# Design review: a minibinder against a plant pentatricopeptide repeat protein

Target, a pentatricopeptide repeat-containing protein from Mesangiospermae: MLSKGQGNTMRTYELLVCALEKDNRAEEAHRIWQKKIAHDLHSVPWRFCHLMLATYYRNNRLDRLVKLFKELEACGRKLPSKDIIWKVEDAYEMLGLPEEKKALLDKYKDLYNKPSRNDRKKGSKFKKAEMNKTAG

Starting 63-residue binder: SKELREELLEPVREALKDPNATPDEIWDVLYVELLTRAFPSMSADDLIEVIEEVEEMLKARAN

The site was a largely helical surface of the target, running from Asn8 and Thr9, across a hydrophobic patch of Leu15, Leu16, Ala19 and Leu20, to the basic Lys35 and Lys36. The binder met it with helix 2, helix 3 and the loop between them. Nothing was measured: all structures and outcomes here were computed.

Each mutant was compared with the reference, the best design up to that point.

## 1. Ala44 to Tyr

Ala44 to Tyr was predicted to bind more weakly. In helix 3, the alanine had nestled against target Glu28 and Ile32, hydrogen-bonding to Glu28 through its backbone. The mutant could not be placed reliably, and the ring was probably too bulky for so close an approach.

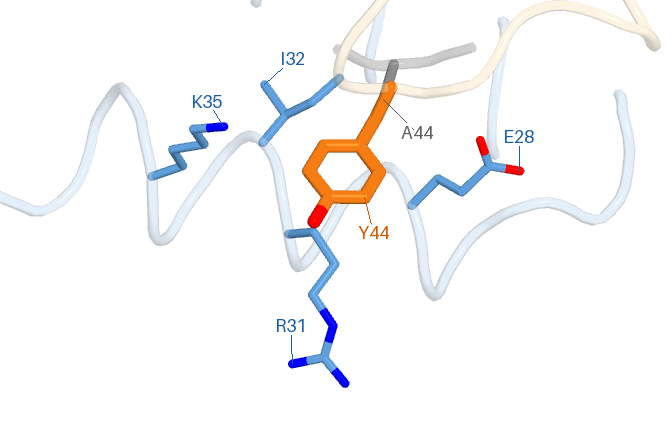
Ala44 to Tyr beside target Glu28, Arg31, Ile32 and Lys35, with the old side chain gray, the new one orange and target residues blue. In every panel, a dashed line is a polar contact in that particular model; the text follows the consensus of the predictions, so the two can differ.

## 2. Pro40 to Trp

With Pro40 changed to Trp, modelled binding became neither tighter nor weaker. This loop proline had only grazed target Arg25. The mutant's placement was uncertain, leaving no evidence that the large indole found anything to hold.

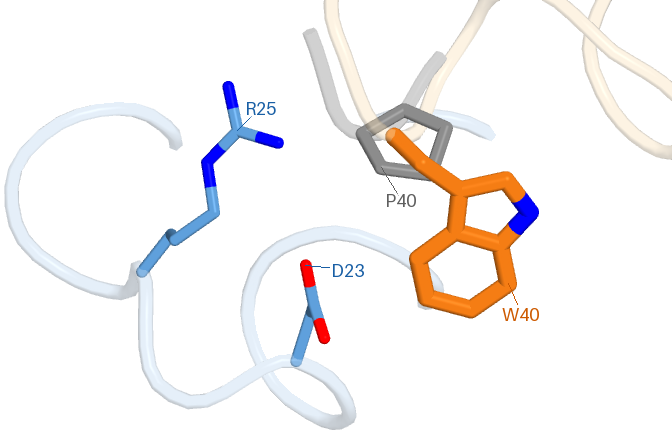
Pro40 to Trp, overlaid on the reference pose, near target Asp23 and Arg25.

## 3. Met42 to Lys

Met42 to Lys left the binder about as sticky in the prediction. Both residues hydrogen-bonded to target Arg25 through the loop backbone, which may explain the tolerance. Binder Phe39 picked up contact with target Asp23, to no evident benefit.

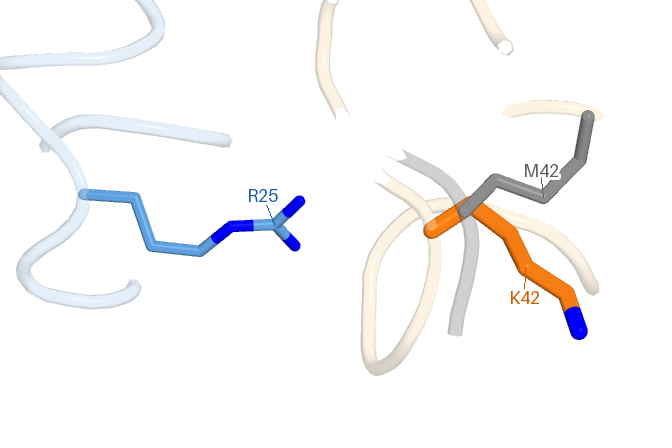
Met42 to Lys with target Arg25.

## 4. Ile51 to Tyr

Ile51 to Tyr brought a loss in computed affinity. The isoleucine, in helix 3, had rested against target Thr12 and Tyr13. No dependable pose emerged for the mutant, suggesting that a long, polar-tipped ring fitted that space poorly.

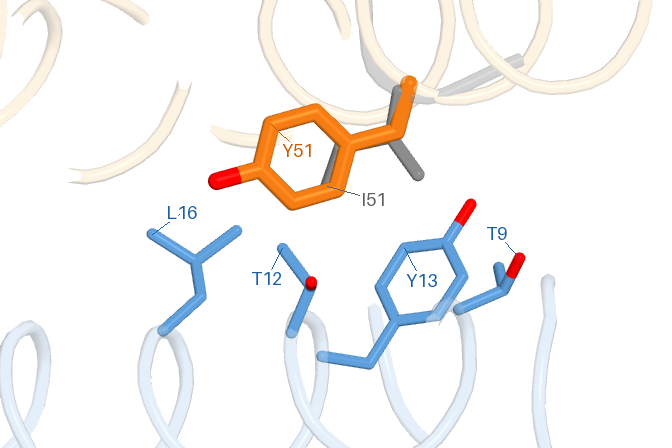
Ile51 to Tyr, overlaid on the reference pose, with target Thr9, Thr12, Tyr13 and Leu16.

## 5. Glu55 to Asn

The Glu55 to Asn mutant was predicted to be about as effective a binder as the reference. This helix 3 glutamate had just brushed target Thr9, so shortening and neutralizing it may have cost little, although the mutant's pose was doubtful.

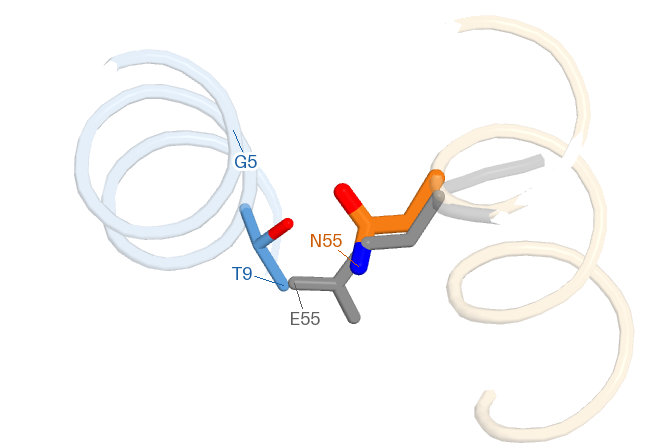
Glu55 to Asn near target Gly5 and Thr9.

## 6. Ile51 to Leu

Once Ile51 became Leu, predicted binding weakened, and the model no longer settled on a pose. Leucine matches isoleucine in size and hydrophobicity but branches farther from the backbone. Together with the tyrosine result, this suggested that packing against target Thr12 and Tyr13 depended on shape.

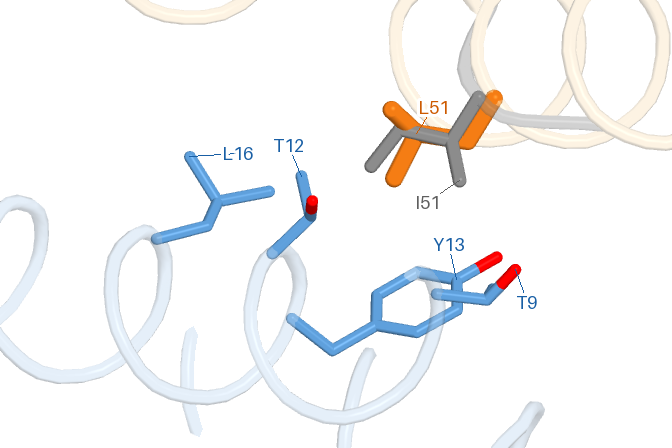
Ile51 to Leu, overlaid on the reference pose, with target Thr9, Thr12, Tyr13 and Leu16.

## 7. Trp27 to Phe

Trp27 to Phe made the binder far stickier in the model. The helix 2 tryptophan had lain against target Asn8, Thr9 and Thr12, whereas phenylalanine touched only the threonines. Elsewhere, binder Ile51 reached target Thr9 and binder Phe39 reached target Asp23. The smaller, wholly nonpolar ring may have let the binder seat better. This mutant became the reference.

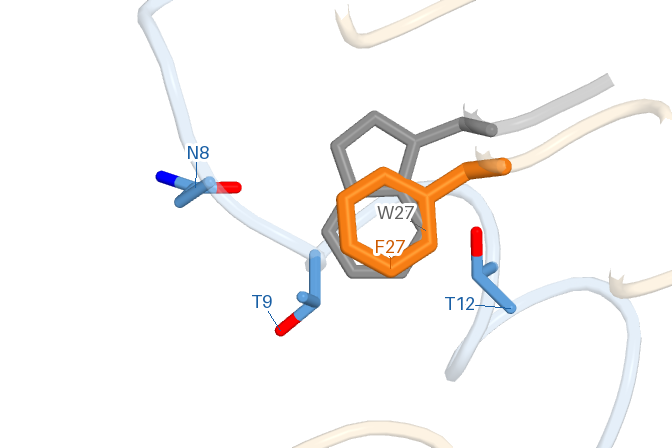
Trp27 to Phe with target Asn8, Thr9 and Thr12.

## 8. Phe27 to Tyr

Phe27 to Tyr caused a large loss in predicted affinity. Tyrosine touched target Asn8 and hydrogen-bonded to Thr9, but gave up the packing on Thr9 and Thr12. Binder Ile51 also lost hold of Thr9. The added hydroxyl apparently disturbed nonpolar contacts worth more than its hydrogen bond.

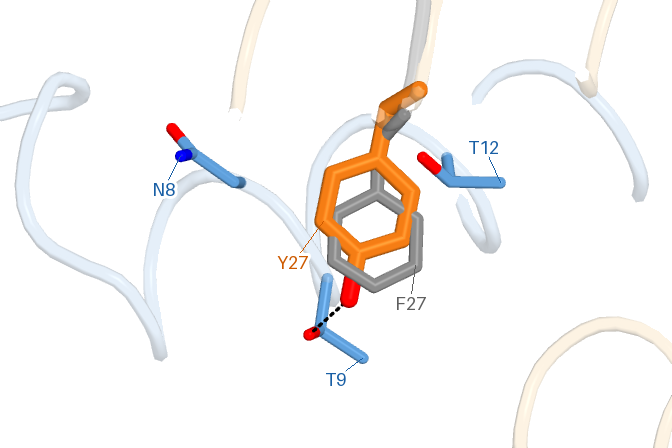
Phe27 to Tyr with target Asn8, Thr9 and Thr12.

## 9. Asp24 to Glu

Asp24 to Glu was computed to bind about as well as the reference. The helix 2 aspartate had made no lasting contact, while the longer glutamate reached target Asn8 and formed a salt bridge with Arg11. Such a pair at the interface's edge may barely repay the water it displaces. Asp24 was kept.

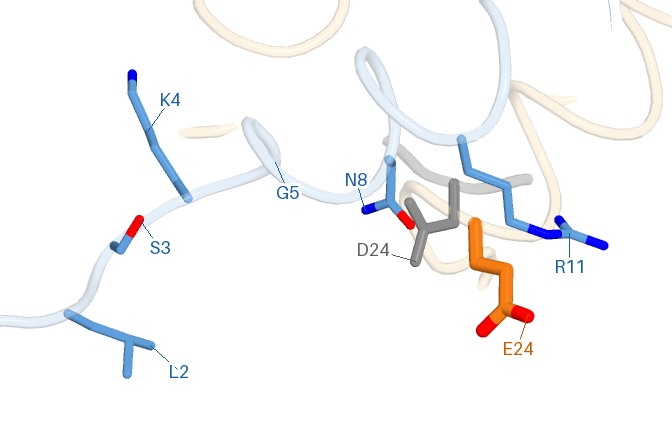
Asp24 to Glu near target Lys4, Gly5, Asn8 and Arg11.

## 10. Glu52 to Lys

With Glu52 changed to Lys, the design became a much weaker binder in the prediction. The helix 3 glutamate had leaned on target Lys36 and formed a salt bridge with it. The mutant had no trustworthy pose, and charge reversal likely turned that attraction into repulsion.

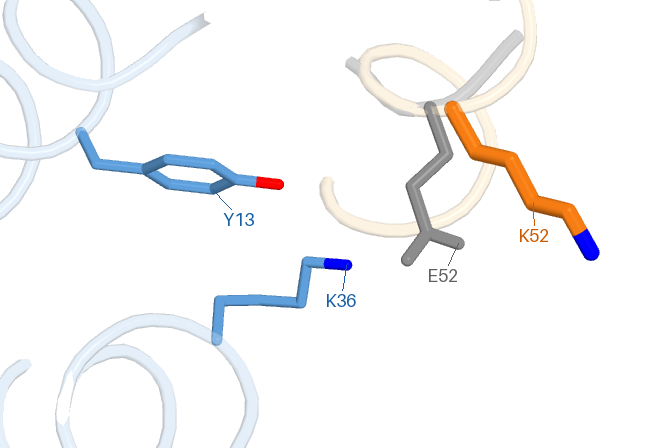
Glu52 to Lys, overlaid on the reference pose, with target Tyr13 and Lys36.

## 11. Phe27 to Leu

Phe27 to Leu rendered the binder stickier in the model. Packing shifted from target Thr9 and Thr12 to Asn8 and Thr9. That exchange alone did not explain the gain, but the progression from Trp through Phe to Leu suggested a preference for a compact, nonpolar side chain. Leu27 was carried forward.

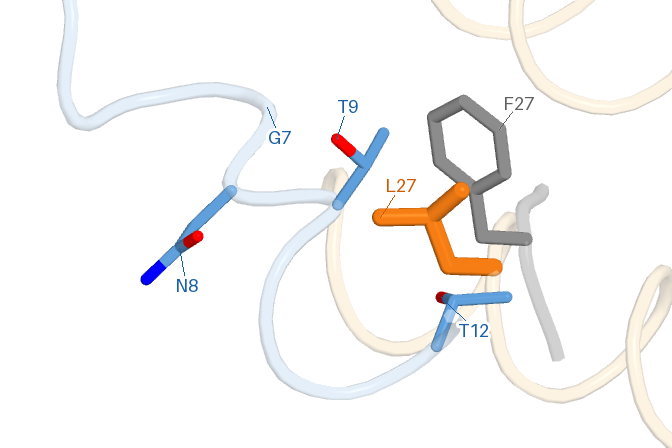
Phe27 to Leu with target Gly7, Asn8, Thr9 and Thr12.

## 12. Asp45 to Val

Asp45 to Val showed a loss in modelled affinity. In the reference, this helix 3 aspartate formed salt bridges with target Arg31 and Lys35, whereas valine made no persistent contact. Leaving those basic residues without their acidic partner was the likely cost.

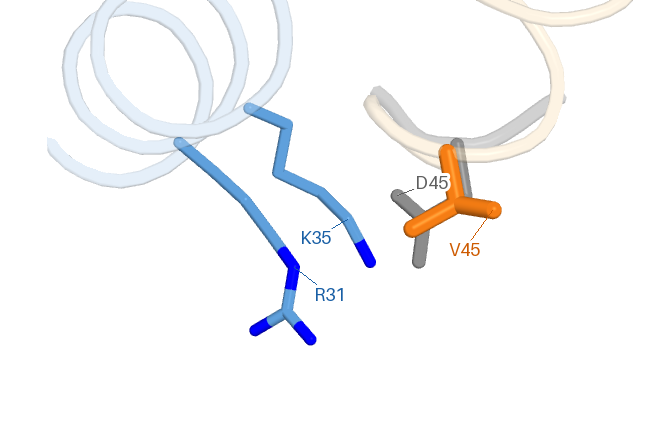
Asp45 to Val with target Arg31 and Lys35.

## 13. Met42 to Glu

The Met42 to Glu mutant was predicted to be a weaker binder. Its backbone hydrogen bond to target Arg25 survived, so the contacts did not account for the decline. Since lysine had been tolerated in an earlier reference, negative charge may be unwelcome in this part of the loop.

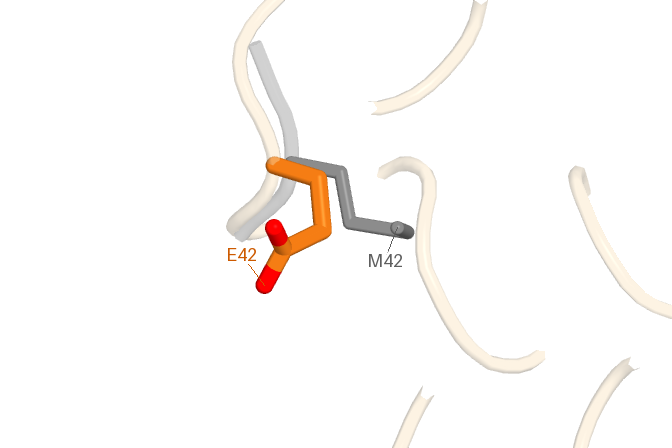
Met42 to Glu, with no target residue near enough to draw.

## 14. Leu27 to Glu

Once Leu27 became Glu, computed binding was far weaker. Glutamate abandoned the packing on target Asn8 and Thr9. It instead formed a salt bridge with Arg11 and lay against Thr12, hydrogen-bonding to its side chain and backbone. As with tyrosine, polar bonds seemed a poor trade for nonpolar packing, perhaps more so given the cost of partly burying a charge.

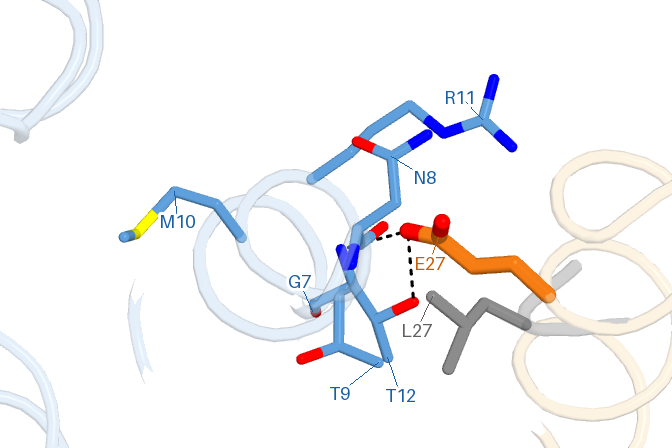
Leu27 to Glu with target residues Gly7 through Thr12.

## 15. Pro11 to Ala

Pro11 to Ala made the binder no more or less sticky in the prediction. Neither residue, in helix 1, kept contact with the target. Alanine usually suits a helix better than proline, but no benefit showed, and Pro11 stayed.

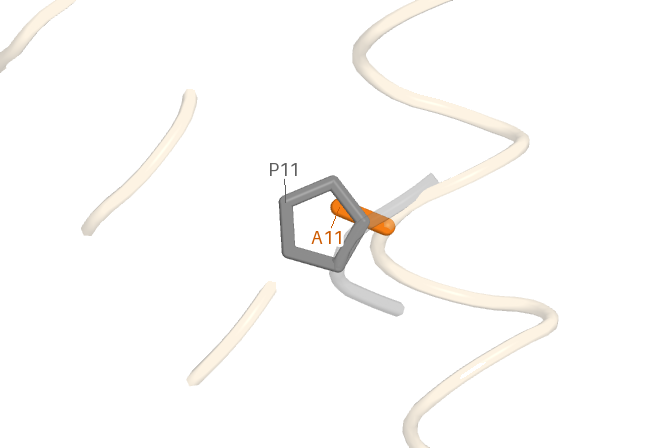
Pro11 to Ala, with no target residue near enough to draw.

## 16. Phe39 to Leu

Phe39 to Leu gave a gain in predicted affinity. The loop phenylalanine had covered target Leu16, Ala19 and Leu20. Leucine kept Ala19 and Leu20, released Leu16, and restored a backbone hydrogen bond to Arg25 seen in the starting design. The smaller hydrophobe may have let the loop settle more favorably. This substitution was retained.

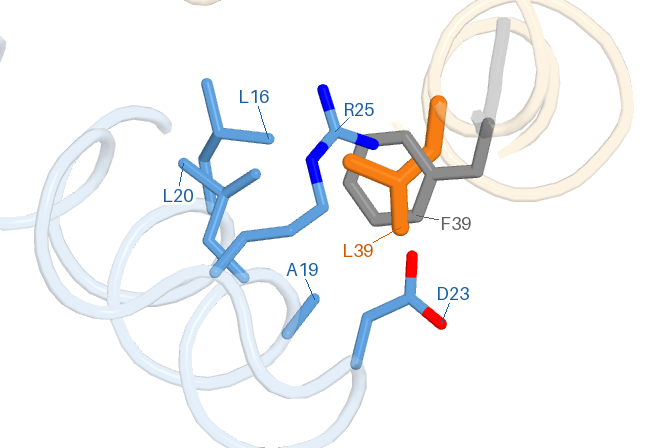
Phe39 to Leu with target Leu16, Ala19, Leu20, Asp23 and Arg25.

## The final design

The best design overall combined Trp27 to Leu with Phe39 to Leu. It was predicted to bind far better than the starting design, with a confidently modelled interface.

Final sequence: SKELREELLEPVREALKDPNATPDEILDVLYVELLTRALPSMSADDLIEVIEEVEEMLKARAN

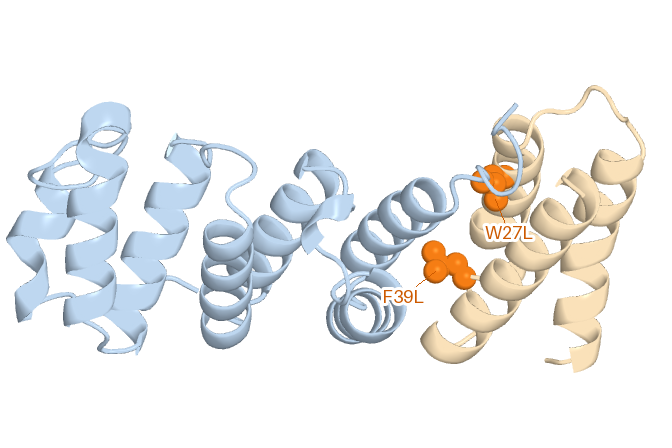
The final complex, with the target pale blue, the binder pale orange and the side chains that differ from the start as orange spheres.

## What the target wants

The predictions favored moderately sized, nonpolar side chains at binder positions 27 and 39: leucine against target Asn8 and Thr9, and leucine against Ala19 and Leu20. On helix 3, they favored a small residue at 44, isoleucine at 51, and acids at 45 and 52 facing target Arg31, Lys35 and Lys36.

The binder's loop backbone at 39 and 42 held target Arg25. Binder Tyr31, Leu47 and Ile48 supplied further packing on target Leu15, Leu16 and Ile32 respectively, though they were never varied.

The predictions disfavored tyrosine or glutamate at 27, a bulky ring at 44, tyrosine or even leucine at 51, glutamate at 42, and removing or reversing the charges at 45 and 52. Preserving the existing salt bridges and refining hydrophobic fit fared better than adding new polar contacts.